Biochemist: The target is 2-amino-4-hydroxy-6-hydroxymethyldihydropteridine diphosphokinase from Prochlorococcus.

Target sequence: MTYAKQKPELKLVISIGSNIPGILGDPIRTIAAMRPHIEKSVIEWNIALNHPKIDSQNFDKSLSFQWAPLFETDPLGGPIDQPRFINTVLVVEGEGFASVTPNEKAAKCLMKKFLELEKIAGRERENTEIIWGPRSLDIDFISWGGLQINTDTLILPHPRLSERNFVLIPLAEVLSKTQGKPTRISSQNIWPE

Starting minibinder: MTDDEAIAFAENLRRMWMNVMRKRIKKNGDEKERLERELKEVSEYTKELIQGLKEDVEERRRQ

Structure prediction before any mutation:
């Protein structure tokens, strides 16, 4: 039996990207509009993990949502004329994770919620003939605490961690809460601080 | 979290990714050479990226 310690390892890390317009607008508008929906999905997922029969109003465990600034990045792979990506990282932590050990079943449930959000935000993942092609919204589950999974259906930490090139940079800025000069920061008045 | 804690977290995430990749290499004999090349390339790239972050943090501290 181990104590649940509030260590940095008890963080949920999610990468969000977009490089074509969807039904919610251009990539920046799409990510900004989907931000509250992503948070709601994580909250609902966390509540279900703790105790579905318990009144969530009284046991709403605090979750802190820390969003990186928006970054503009070159696409890696895919069509050569593909538009540049708008990317960010979300780090989630808080007491809502204190009683929950990261596990594969829960991780798969969250991935399913993210797939539903991608569907809502855009035209769906399309045509498989264009590998690594444009996306109206792409939500990648990067890591959750120390969870390491290597199965046919889920690999954590996410195998494409490096393919985005800038996950680590946005992550470092979110974790430090420091406005980093050395990163590509897009100044946007519709992006909440 | 401090800049140092953020860098340490990024290093830990890189290490976990590398561990999972090594398990994939053992599990996927048919793909072994491709996965080994990927591990080497990505490991070096992420190491350089983290080193750049460390240098940027140190430079900010001197300003």
């Amino acid at each position: 039996m181990t104590y649940a310690k509030q260590k940095p390892e008890l963080k949920l890390v999610i990468s969000i990207g977009s490089n074509i317009p969807g039904i919610l607008g251009d990539p920046i508008r799409t990510i900004a509009a989907m931000r509250p929906h992503i948070e709601k999905s994580v909250i609902e997922w966390n509540i279900a993990l703790n105790h579905p029969k318990i009144d969530s109003q009284n046991f709403d465990k605090s979750l802190s949502f820390q969003w990186a600034p928006l970054f503009e990045t070159d696409p890696l792979g895919g069509p050569i004329d593909q538009p540049r990506f708008i990317n960010t990282v979300l780090v989630v932590e808080g007491e809502g994770f204190a009683s929950v050990t990261p596990n594969e079943k829960a991780a798969k449930c969250l991935m399913k919620k993210f797939l539903e959000l991608e569907k809502i935000a855009g035209r769906e993942r399309e045509n498989t003939e264009i590998i690594w092609g444009p996306r109206s919204l792409d939500i990648d589950f990067i890591s959750w605490g120390g969870l390491q999974i290597n199965t046919d259906t889920l690999i954590l930490p996410h195998p494409r961690l490096s393919e985005r090139n800038f996950v680590l940079i946005p992550l470092a800025e979110v974790l430090s809460k420091t406005q980093g000069k050395p990163t590509r920061i897009s100044s946007q008045n519709i992006w909440p601080e | 979290m401090t800049d140092d804690e953020a860098i340490a977290f990024a290093e830990n995430l890189r290490r976990m990714w590398m561990n999972v990749m090594r398990k994939r290499i053992k599990k996927n004999g048919d793909e072994k050479e491709r996965l080994e090349r990927e591990l080497k390339e990505v490991s070096e790239y992420t190491k350089e990226l983290i080193q750049g972050l460390k240098e940027d943090v140190e430079e900010r501290r001197r300003q």

Structural biologist: The structures and binding outcomes here are all predictions, with no measurements behind them.

Biochemist: Is it correct to say that the binder's V20L variant outperforms the starting design?

Structural biologist: No, it is predicted to underperform. V20, in the binder's first helix, rests against the target's Q148 and N150. With leucine, the binder cannot be placed reliably, so there are no new contacts to compare. The longer side chain may not fit here.

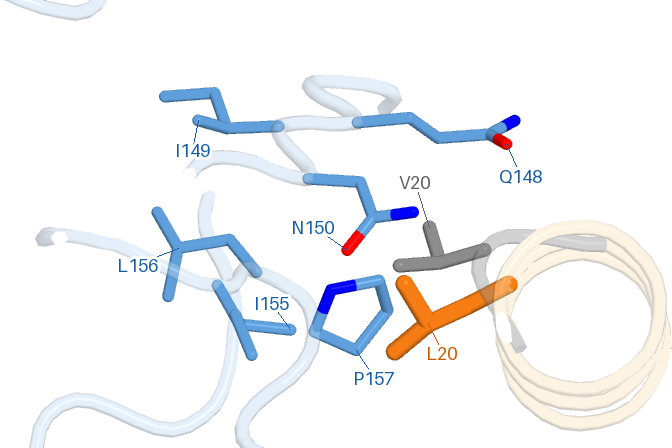
V20L near target Q148, N150 and I155, with the old side chain gray, the new one orange and target residues blue. Throughout, dashed lines are the polar contacts of just the one model drawn; the text goes by what most predictions agree on, which may be fewer bonds.

Biochemist: Would one anticipate the Y45G variant to bind less well than the running best?

Structural biologist: No, comparable binding is predicted. Y45, in the binder's second helix, lies against the target's N165 and hydrogen-bonds to it, whereas glycine makes no lasting contact. That interaction apparently adds little. The starting design remains the running best.

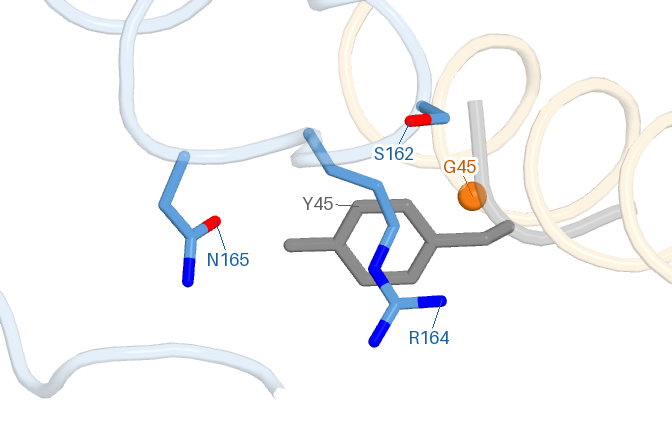
Y45G beside target S162, R164 and N165.

Biochemist: Does W17M make this a weaker binder?

Structural biologist: Yes, weaker in the prediction. This first-helix tryptophan sits against the target's P157 and L161 and hydrogen-bonds to the backbone of its H158 and P159. The methionine variant has no dependable placement. Methionine lacks both the broad ring and its NH donor, and either loss could matter.

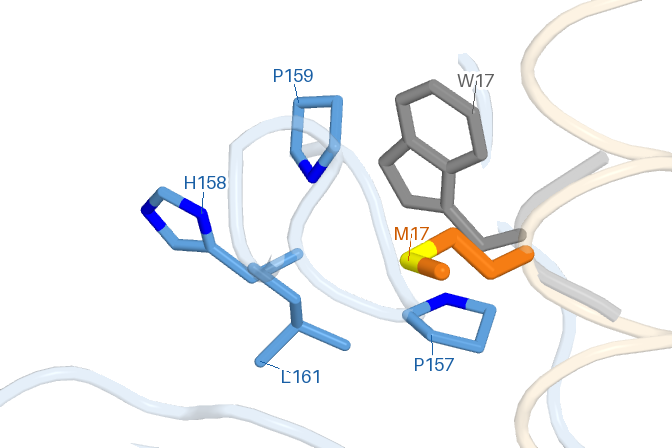
W17M with target P157, H158, P159 and L161.

Biochemist: Should I expect L49F to leave binding intact, or change it?

Structural biologist: Expect a change for the better. The second-helix leucine touches the target's L168, and phenylalanine reaches A172 as well. Binder Y45 also picks up target L168, while binder F9 loses target L171, and binder V20 and R24 lose target N150. The ring probably covers this nonpolar target helix more fully. L49F is carried forward.

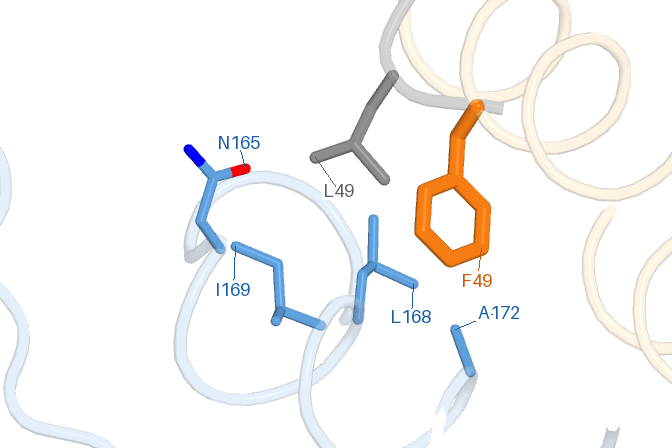
L49F with target N165, L168, I169 and A172.

Biochemist: Does the F49V variant outperform that new running best?

Structural biologist: No, it is computed to underperform. Valine only grazes the target's L168 and no longer reaches A172. Binder F9 and T46 gain contact with target L171 and L168, respectively, but that seems not to make up for the shorter side chain. Phenylalanine stays.

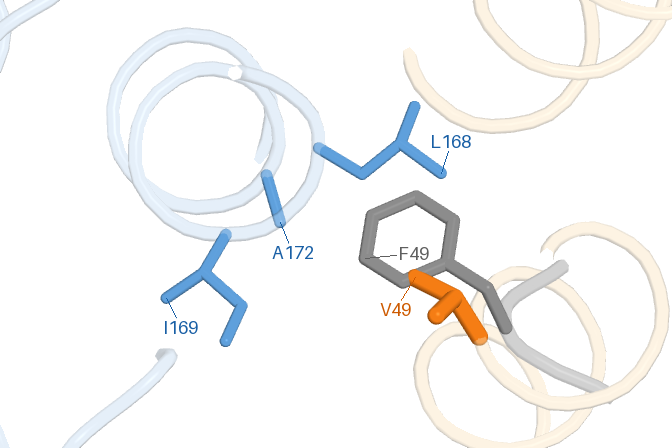
F49V facing target L168, I169 and A172.

Biochemist: Would you anticipate weaker binding from M16Y?

Structural biologist: Yes, far weaker binding is predicted. M16, in the first helix, fits against the target's loop residues G145, G146, Q148 and P157. Tyrosine leaves no trustworthy model of the complex. My inference is that flexible methionine follows this surface in a way a rigid ring cannot.

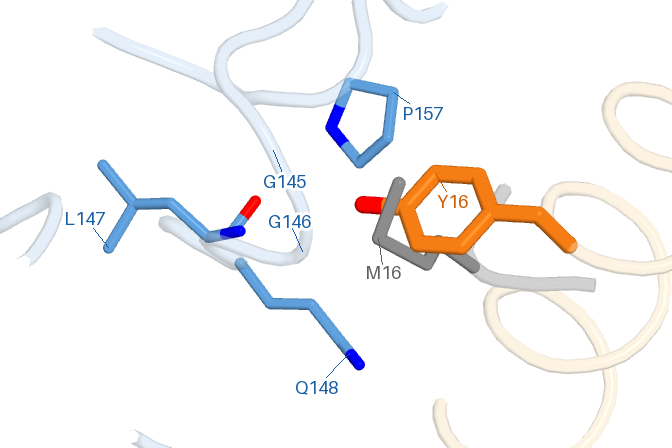
M16Y near target G145, G146, Q148 and P157.

Biochemist: Does A10L weaken the binder?

Structural biologist: No, predicted binding is far stronger. This first-helix alanine has no persistent contact with the target, whereas leucine reaches its L171, A172 and L175. Binder F49 also gains target I169. Leucine likely fills a gap and shields hydrophobic surface from water, on the same target helix that F49 meets. A10L joins L49F in the running best.

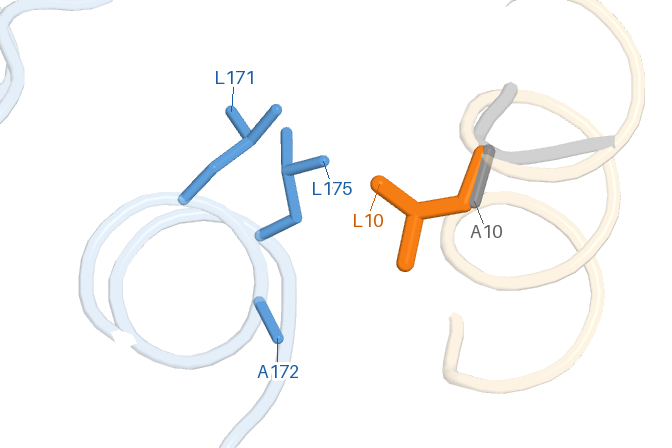
A10L facing target L171, A172 and L175.

Biochemist: Should F49H leave binding intact, or change it?

Structural biologist: It changes predicted binding greatly, for the worse. Phenylalanine now covers the target's L168, I169 and A172, while the histidine variant cannot be positioned with confidence. A ring alone seems insufficient: histidine is polar, and burying its nitrogens against these nonpolar residues would probably be costly.

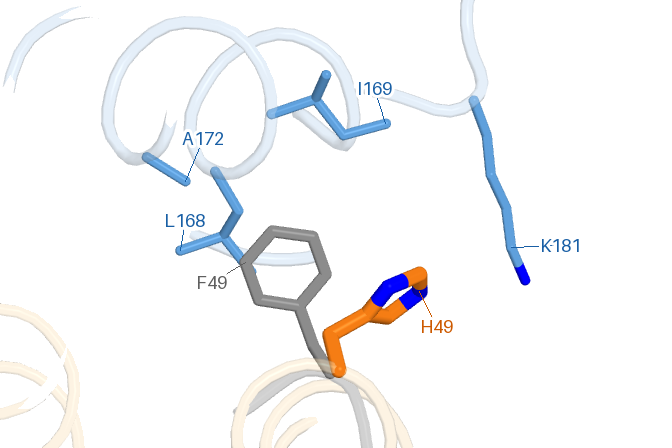
F49H, laid onto the earlier design's pose, with target L168, I169, A172 and K181.

Biochemist: Is it fair to say that the E38D variant outperforms the running best?

Structural biologist: No, its computed performance is on par. E38, in the second helix, sits near the target's E163, a like charge. The shorter aspartate keeps the negative charge and has no consistent target contact. Any relief from repulsion appears too small to matter, and the edit is not kept.

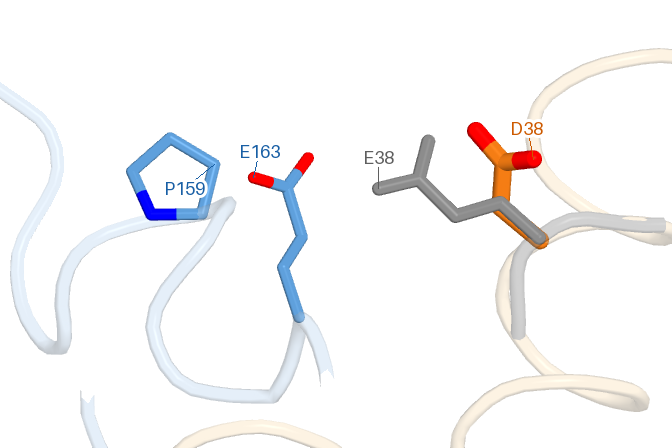
E38D with target P159 and E163.

Biochemist: Would one anticipate the V20M variant to bind less well?

Structural biologist: Yes, weaker binding is expected. Valine touches the target's Q148, while methionine meets its I155 and P159 instead. Binder W17 also loses its hydrogen bond to the backbone of target H158. Taken with V20L, this suggests that a compact side chain suits the position better than a longer one.

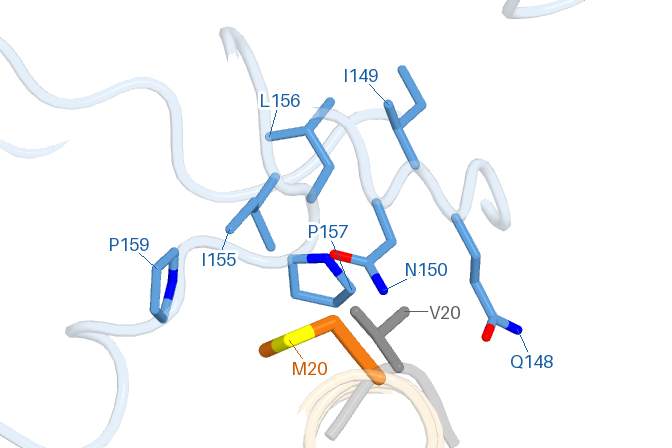
V20M among target Q148, N150, I155 and P159.

Biochemist: Does L10S make it a weaker binder?

Structural biologist: Yes, far weaker as modelled. Leucine's contacts with the target's L171, A172 and L175 disappear, and the small, polar serine holds on to nothing in their place. As with alanine, that hydrophobic patch is presumably left uncovered.

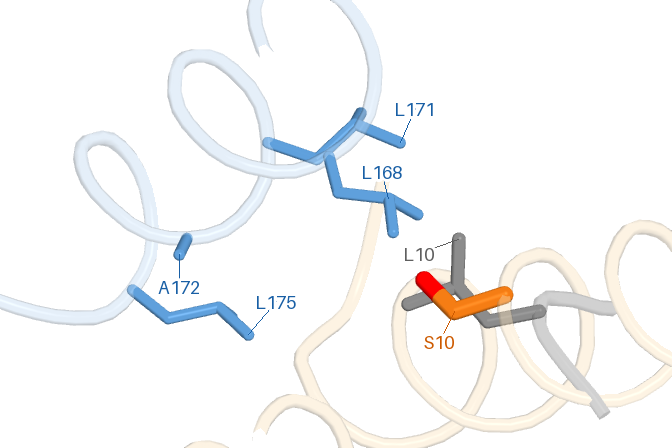
L10S with target L168, L171, A172 and L175.

Biochemist: Should I expect V42G to leave binding as it is, or change it?

Structural biologist: Change it, for the better, by the prediction. This second-helix valine presses on the target's S162, which glycine only brushes. Binder W17 and T46 now contact that serine, although W17 loses its hydrogen bond to the backbone of target H158. Removing bulk may let the target loop settle closer, despite glycine's usual cost in a helix. V42G is carried forward.

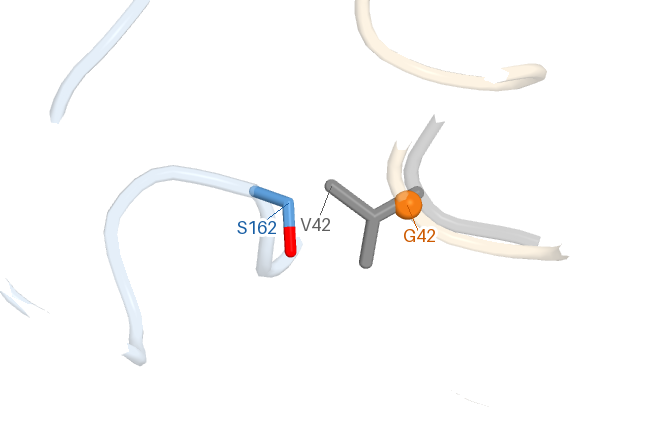
V42G beside target S162.

Biochemist: Does the M1F variant outperform this running best?

Structural biologist: No, it is predicted to fall short. Methionine, in the loop at the binder's N terminus, touches the target's P8, K11 and L175. Phenylalanine keeps K11 and L175 but loses P8, perhaps because the stiffer ring adapts less well.

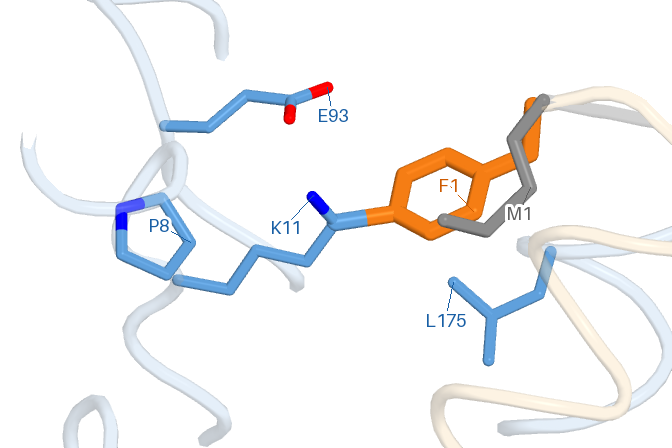
M1F near target P8, K11, E93 and L175.

Biochemist: Would you anticipate the G42T variant to bind less well?

Structural biologist: Yes, the prediction is for weaker binding. Where glycine makes only a glancing contact, threonine leans on the target's S162 and hydrogen-bonds to it. Binder W17 regains its bond to the backbone of target H158 but loses its packing against P159 and S162. Threonine is branched like valine and may get in the way similarly, outweighing the added hydrogen bonds. Glycine stays.

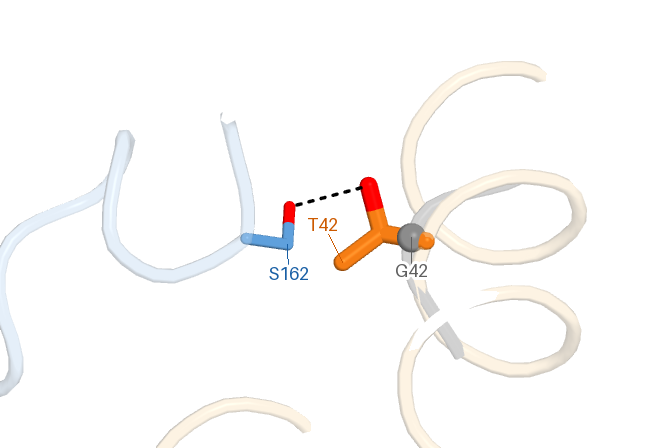
G42T beside target S162.

Biochemist: Does A8E make the binder weaker?

Structural biologist: No, computed binding is essentially unchanged. Neither alanine nor glutamate at this first-helix position keeps in contact with the target, which probably explains why the charge is tolerated. The running best retains alanine.

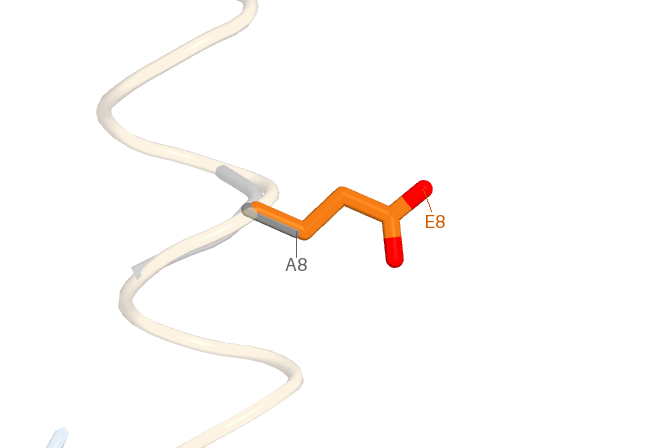
A8E, with no target residue close enough to be drawn.

Biochemist: Should I expect W17Q to leave binding intact, or change it?

Structural biologist: Expect a change for the worse. Glutamine keeps the contacts with target P157 and L161 and the hydrogen bond to the P159 backbone. It adds a hydrogen bond to target S162 but loses tryptophan's packing against P159 and S162. Binder M21 gains target P159, and the backbone of binder G42 bonds to target S162, which binder T46 no longer touches. Since methionine also falls short here, the ring's broad surface probably matters. Tryptophan stays.

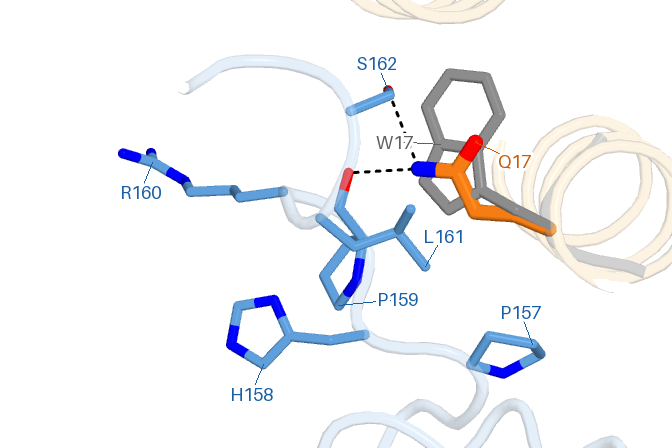
W17Q with target P157, P159, L161 and S162.

Biochemist: Which design is best overall?

Structural biologist: The one carrying A10L, V42G and L49F. It is predicted to bind far better than the start, and its interface is modelled with confidence.

Final sequence: MTDDEAIAFLENLRRMWMNVMRKRIKKNGDEKERLERELKEGSEYTKEFIQGLKEDVEERRRQ

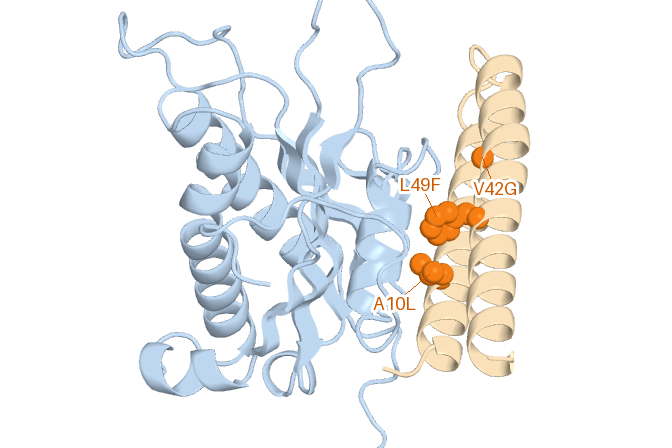
The whole final complex, with the target pale blue, the binder pale orange and the side chains that differ from the start as orange spheres.

Biochemist: So what does this target want from a binder?

Structural biologist: The predictions favor hydrophobic coverage of the target helix bearing L168, I169, L171, A172 and L175. Leucine at binder position 10 and phenylalanine at 49 supply it, and smaller or polar residues fare worse at both. Along the target's loops, they favor tryptophan at binder position 17 against the stretch from P157 to S162, flexible methionine at 16, compact valine at 20 and glycine at 42, which seems to leave room for target S162. Methionine is also preferred to phenylalanine at binder position 1.

They argue against tyrosine at binder position 16, longer side chains at 20 and branched ones at 42, even when a hydrogen bond comes with the bulk. The edits tried at binder positions 8, 38 and 45 make little predicted difference. Throughout, the predictions favor well-fitted nonpolar surface over additional hydrogen bonds.